# A minibinder interface on an Immunity protein 35 domain-containing protein

The surface that the binder covers on this Immunity protein 35 domain-containing protein comprises one face of a helix, the loop leading into it, and a strand that runs into a proline-rich loop. It presents nonpolar rings and side chains among backbone groups able to form hydrogen bonds.

Target sequence: MSEGSPTPPATPEEALAIVRSHYAEPKLADGSPAPMHVEEFDIGYLVYPEYPDSLDDSGEPQPAPPGGATIIVSKDTGETVTVPNLPTETAIALYRQQRQSRA

Starting minibinder, 75 residues: SRKERELLRALAKIIVEYRPSFERKGIEPEDIPEFWAIRGGKLYLQAKLGDKEVRVKASSPEELRKGIERIVRLL

The binder's first helix lies against target P87 and the helical stretch from E89 to Q97. Its strands cover target N85 to P87 and E60 to P63. All structures and binding outcomes described here are computational predictions, with no measurement behind them. Each variant is made from, and compared with, the incumbent, meaning the best design so far.

## The target helix and its flanking surfaces

The variant combining I15->R, V16->L and W36->I is predicted to underperform the incumbent by a wide margin. In the starting design, binder I15 and V16 on the first helix rest against target T90, L94 and A93, while W36 on the first strand covers target N85, L86 and P87. The variant cannot be placed reliably on the target. A charge in a largely nonpolar contact and the loss of a broad ring are both plausible costs, but their effects cannot be separated.

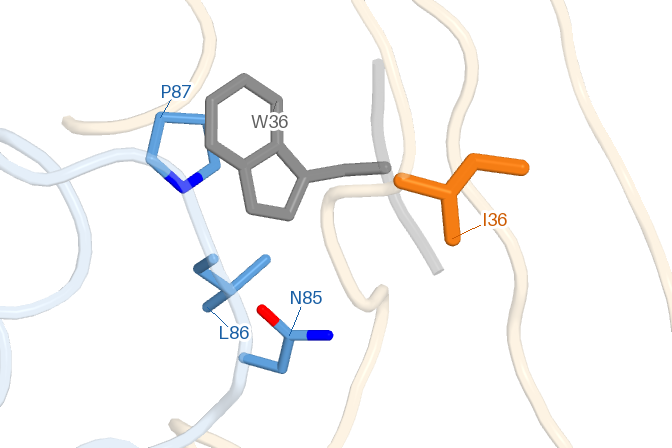
W36->I overlaid on the incumbent's pose beside target N85, L86 and P87, with the old side chain gray, the new one orange and target residues blue. The close-ups each come from a single predicted structure, whose polar contacts are dashed; only those that persist from model to model count as bonds in the text.

The modelled interaction of the L11->K variant loses strength against the incumbent. Binder L11, on the first helix, lies against target P87, and with lysine there no dependable binding arrangement emerges. A proline ring offers nothing to compensate a charge, which suggests that this position needs a nonpolar side chain.

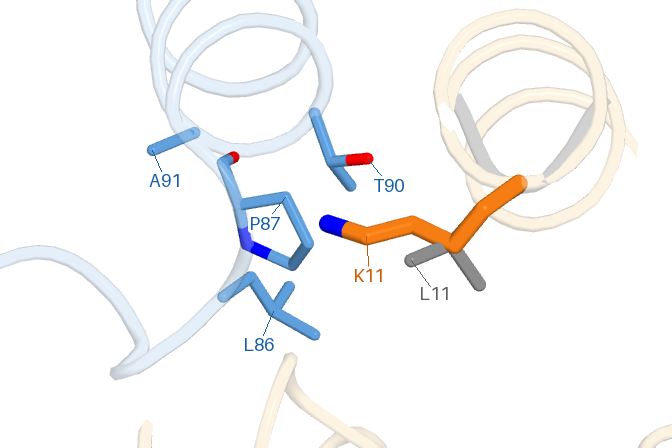
L11->K overlaid on the incumbent's pose, with target L86, P87, T90 and A91.

Introduced together, P29->V, P33->Y and Y44->R are expected to loosen binding greatly. In the incumbent's loop, P29 grazes target P84 and P33 meets target L86, while Y44 on the second strand lies against target E60 and P61. The variant's placement is uncertain. Removing the prolines may make the loop more flexible, and arginine may cover P61 less well than a ring does, although no single replacement can be blamed.

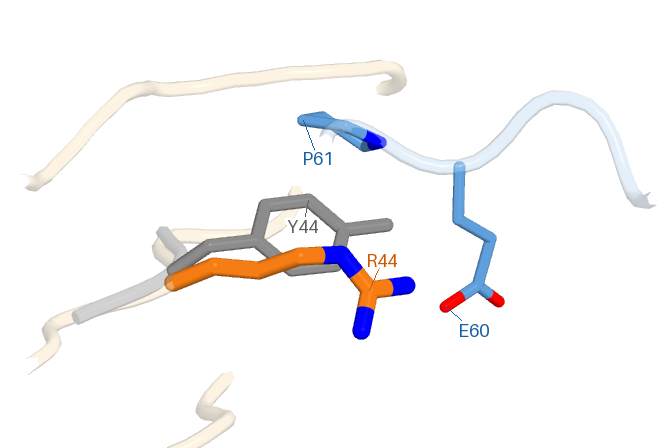
Y44->R overlaid on the incumbent's pose, with target E60 and P61.

## The binder's sheet and neighbouring positions

With R39->L applied, predicted binding to the target is maintained. Binder R39, on the first strand, touches target L55 and P61, whereas leucine keeps only P61. Elsewhere, binder E30 settles against target P84, and binder R55 forms a hydrogen bond to the backbone of target P61. These changes may offset one another, and the incumbent keeps its arginine.

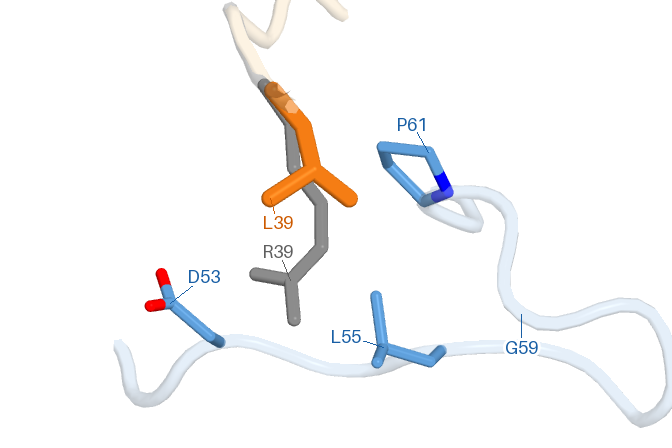
R39->L with target D53, L55, G59 and P61.

For the K57->R variant, computed binding persists essentially unchanged. Either side chain reaches from the binder's third strand to form a salt bridge with target E60, so the two forms of positive charge appear interchangeable. Lysine stays.

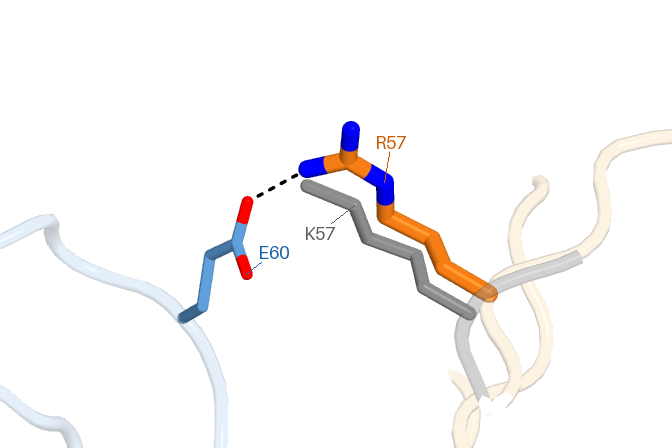
K57->R beside target E60.

Consider W36->F. Relative to the incumbent, the predicted affinity is lowered. The binder's tryptophan spans target N85, L86 and P87, but the phenylalanine variant finds no well-defined position. Aromatic character alone seems insufficient, perhaps because the larger indole is needed to cover this loop.

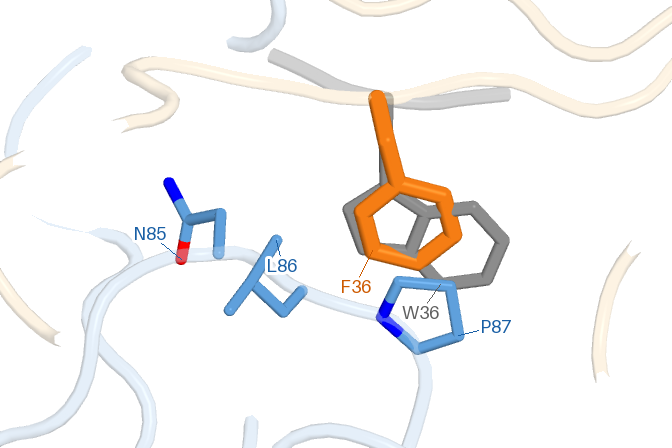
W36->F with target N85, L86 and P87.

The set V16->Y, E30->Y and P33->I falls far short of the incumbent in predicted binding. Binder V16 originally contacts target A93, and in the binder's loop E30 skims target P84 while P33 meets target L86. No trustworthy contacts can be assigned to the new residues. Tyrosine may crowd the space between the helices, but the loop replacements could equally be responsible.

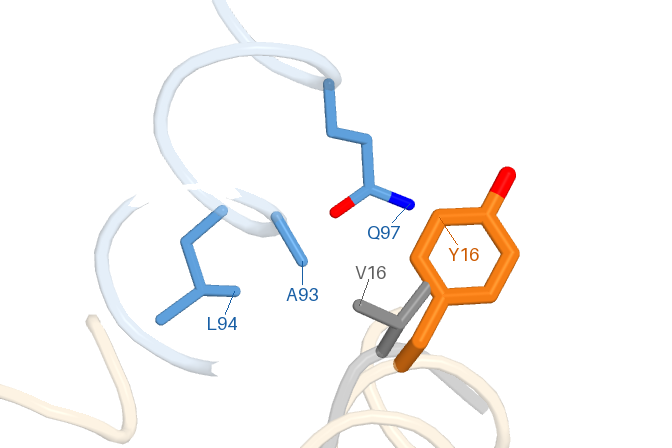
V16->Y overlaid on the incumbent's pose, with target A93, L94 and Q97.

The Q46->Y variant is predicted to keep the interaction strength of the incumbent. On the binder's second strand, glutamine hardly reaches target P63, whereas tyrosine lies against it, and binder E30 also gains contact with target T82. The added contact brings no evident benefit, and the replacement is not carried forward.

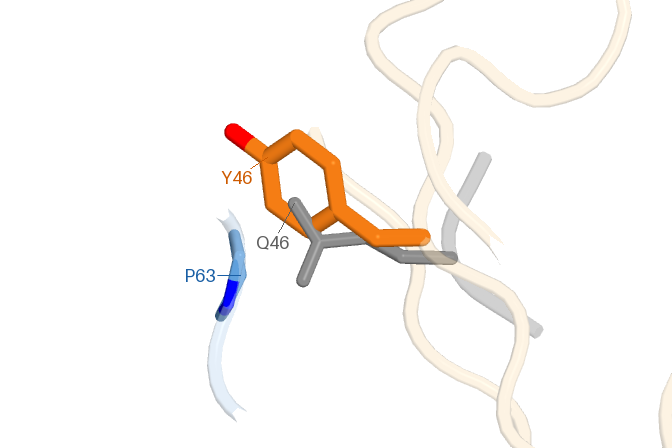
Q46->Y beside target P63.

Built into the incumbent, L11->S, R19->S and P33->L sharply loosen modelled binding. Binder R19, on the first helix, lies along target L94 and Q97 and forms a hydrogen bond to the latter. Binder L11 and P33 cover target P87 and L86. Serine is probably too short to preserve the helix's contacts, but the variant has no reliable placement and the loop changes too, so the cause remains open.

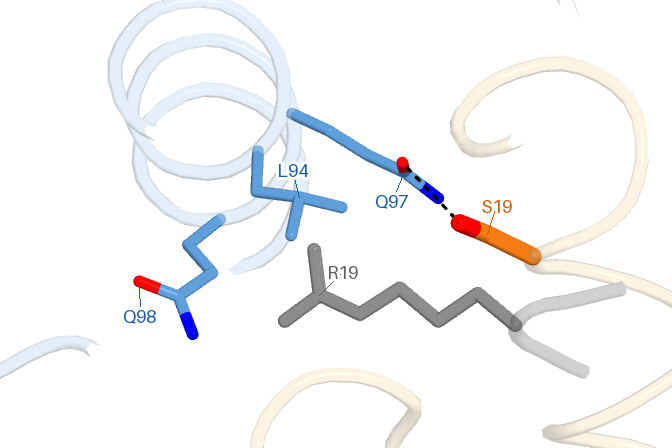
R19->S with target L94, Q97 and Q98.

With F35->T applied, binding is expected to be reduced. Binder F35, on the first strand, covers target P61, Q62 and P63, and the threonine variant leaves the complex poorly defined. A likely explanation is that a small side chain leaves this patch bare when no neighbour is changed to fill it.

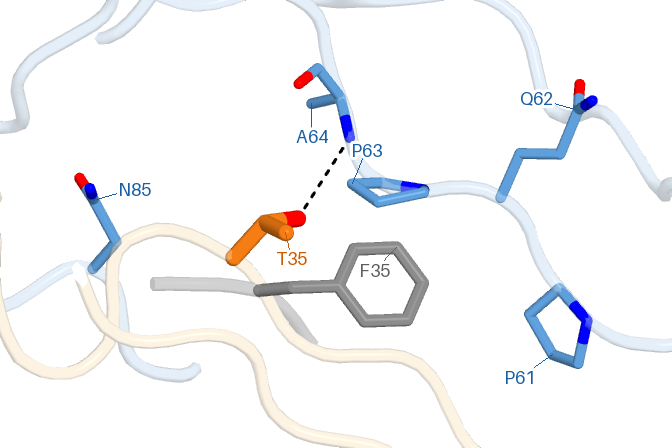
F35->T with target P61, Q62, P63, A64 and N85.

## The helix pair and the adjoining loops

For the variant with I15->M, V16->T and P29->V, predicted binding deteriorates. Binder I15 and V16 face target T90, L94 and A93 in the incumbent, and binder P29 only brushes target P84. The new contacts cannot be established. Threonine puts a hydroxyl into a nonpolar contact and valine removes a proline's backbone restraint, but this variant alone does not show which replacement matters.

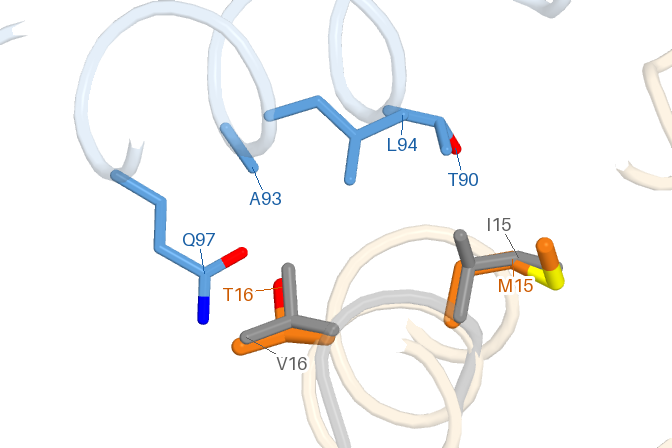
I15->M and V16->T overlaid on the incumbent's pose, with target T90, A93, L94 and Q97.

Consider I15->M alone. The predicted affinity is raised, and this variant becomes the incumbent. Methionine retains isoleucine's contacts with target T90 and L94 and also reaches L86, while binder V16 gains a backbone hydrogen bond to target Q97. The longer, flexible chain appears to suit the junction of the target's loop and helix. By inference, the preceding loss involves V16->T, P29->V or both.

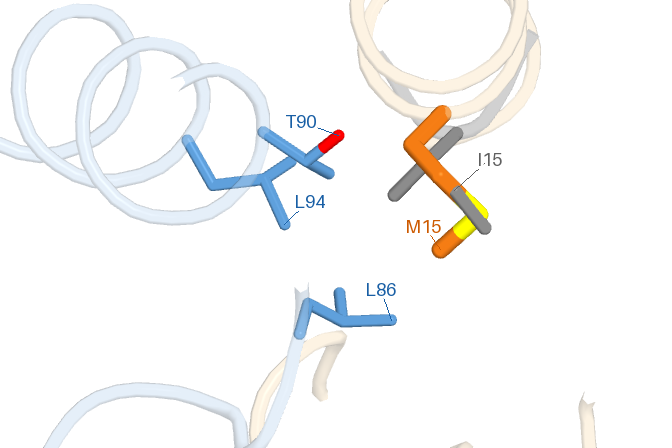
I15->M with target L86, T90 and L94.

The combination R9->K, E30->Q and A37->L is computed to underperform the new incumbent. Binder position 9 remains at the fringe of target E89, position 30 loses its faint contact with target T82 and P84, and leucine at 37 touches target P61 as alanine does. Elsewhere, binder L11, F35 and W36 lose contact with target T90, Q62 and N85, respectively. Leucine might crowd the nearby F35 and shift the sheet, although its effect is not isolated.

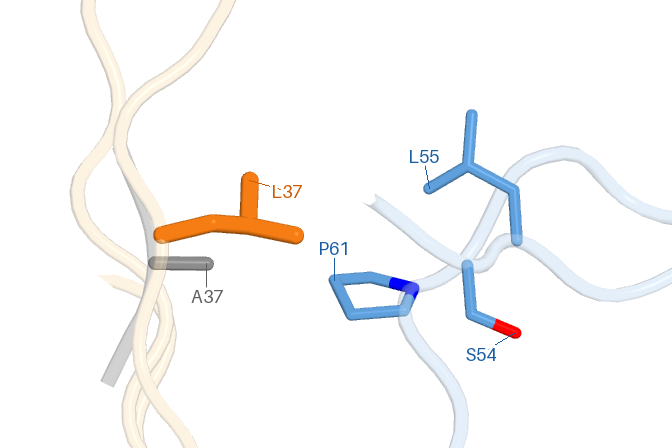
A37->L with target S54, L55 and P61.

The modelled interaction of the E34->F variant gains strength over the incumbent, and the replacement is carried forward. Glutamate at this first-strand position contributes only a backbone hydrogen bond to target N85. Phenylalanine keeps that bond and lays its ring against target P84 and L86, a nonpolar surface that presumably suits it better than a carboxylate. The strand's other contacts shift: binder F35, A37 and R39 leave target P61, while F35 gains target A64 and A37 gains target L55.

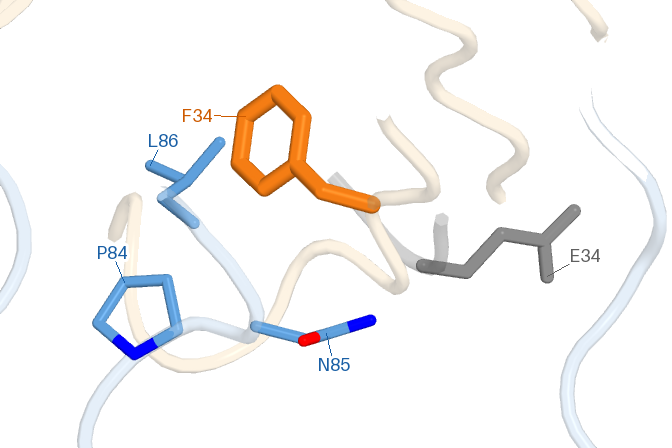
E34->F with target P84, N85 and L86.

## The proline-rich segment and the helical face

Engineered into the incumbent, F35->S, A37->L and Q46->V tighten predicted binding, and all three are retained. Binder position 35 exchanges packing against target P63 and A64 for a hydrogen bond to the A64 backbone. Position 37 moves from target L55 to P61, Q62 and P63, and position 46 from target P61 to P63 and P66. Binder P33 also meets target P66, and binder F34 forms a main-chain hydrogen bond with target G67.

The replacements seem to cooperate, with leucine covering the prolines while serine lets the target loop approach. This reading would explain why F35->T, and the variant with L37 beside F35, fare differently, but no one replacement can take the credit.

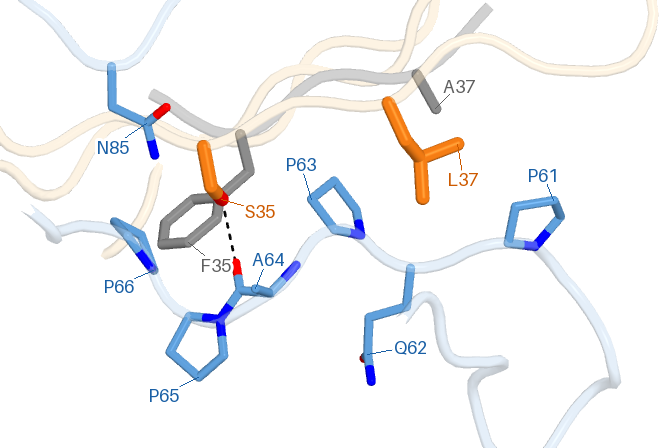
F35->S and A37->L with target P61 through P66 and N85.

With V16->W applied, predicted binding is greatly reduced. The binder's valine sits against target A93 and Q97, whereas tryptophan extends over L94, Q97, Q98 and S101 and hydrogen-bonds to Q97. Binder L11 loses target P87, and binder A12 loses its contact with target E89 and its hydrogen bond to T90, while binder L8 and R9 take up contacts there. The bulky ring appears to displace the helix, at a cost that its own contacts do not repay.

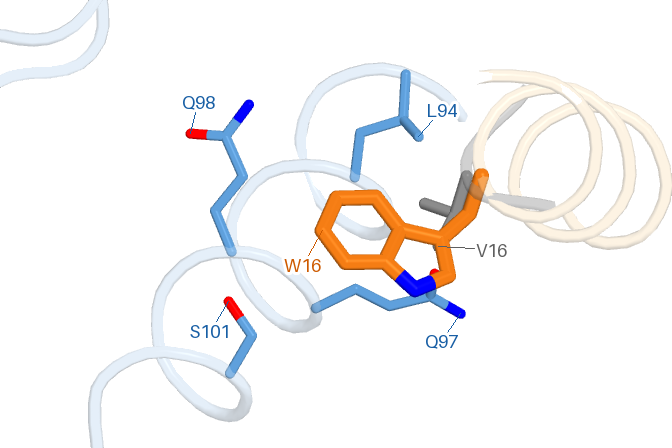
V16->W, with the earlier binder overlaid on the new pose, beside target L94, Q97, Q98 and S101.

For the L37->V variant, binding is expected to remain about the same. Valine keeps target P61 and P63, gives up Q62 and touches D53. Either branched nonpolar side chain seems adequate over the prolines, and the incumbent keeps leucine.

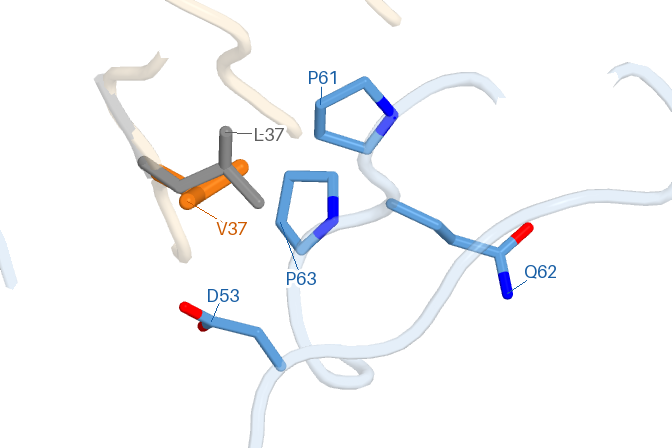
L37->V with target D53, P61, Q62 and P63.

## The interface as a whole

The best design carries I15->M, E34->F, F35->S, A37->L and Q46->V. Its predicted binding is far better than that of the start, and its interface is modelled with confidence.

Final sequence: SRKERELLRALAKIMVEYRPSFERKGIEPEDIPFSWLIRGGKLYLVAKLGDKEVRVKASSPEELRKGIERIVRLL

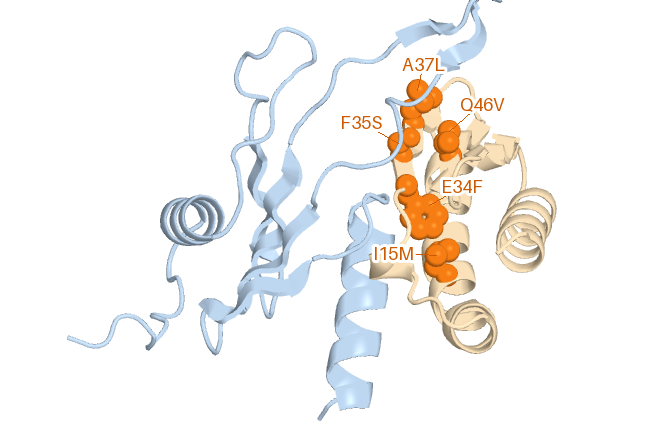
The final complex, with the target pale blue, the binder pale orange and side chains that differ from the start as orange spheres.

Along the binder's first helix, the predictions favor nonpolar side chains matched to the available space: leucine at 11 against target P87, methionine at 15 between target L86, T90 and L94, and a compact valine at 16 against target A93. Binder R19 borders these with hydrogen bonds to target L94 and Q97, although its contribution is not tested alone. Over the target loop from P84 to P87, they favor aromatic rings, with phenylalanine at binder position 34 and tryptophan at 36.

For the target's proline-rich segment, the favored arrangement is a combination: a small hydrogen-bonding serine at binder position 35, leucine or valine at 37, and valine at 46. The periphery is more tolerant, accepting leucine at binder position 39 and either lysine or arginine at 57, opposite target E60. The predictions argue against lysine at 11, a bulky ring at 16, a smaller ring at 36, and shrinking residue 35 without covering the prolines it leaves exposed.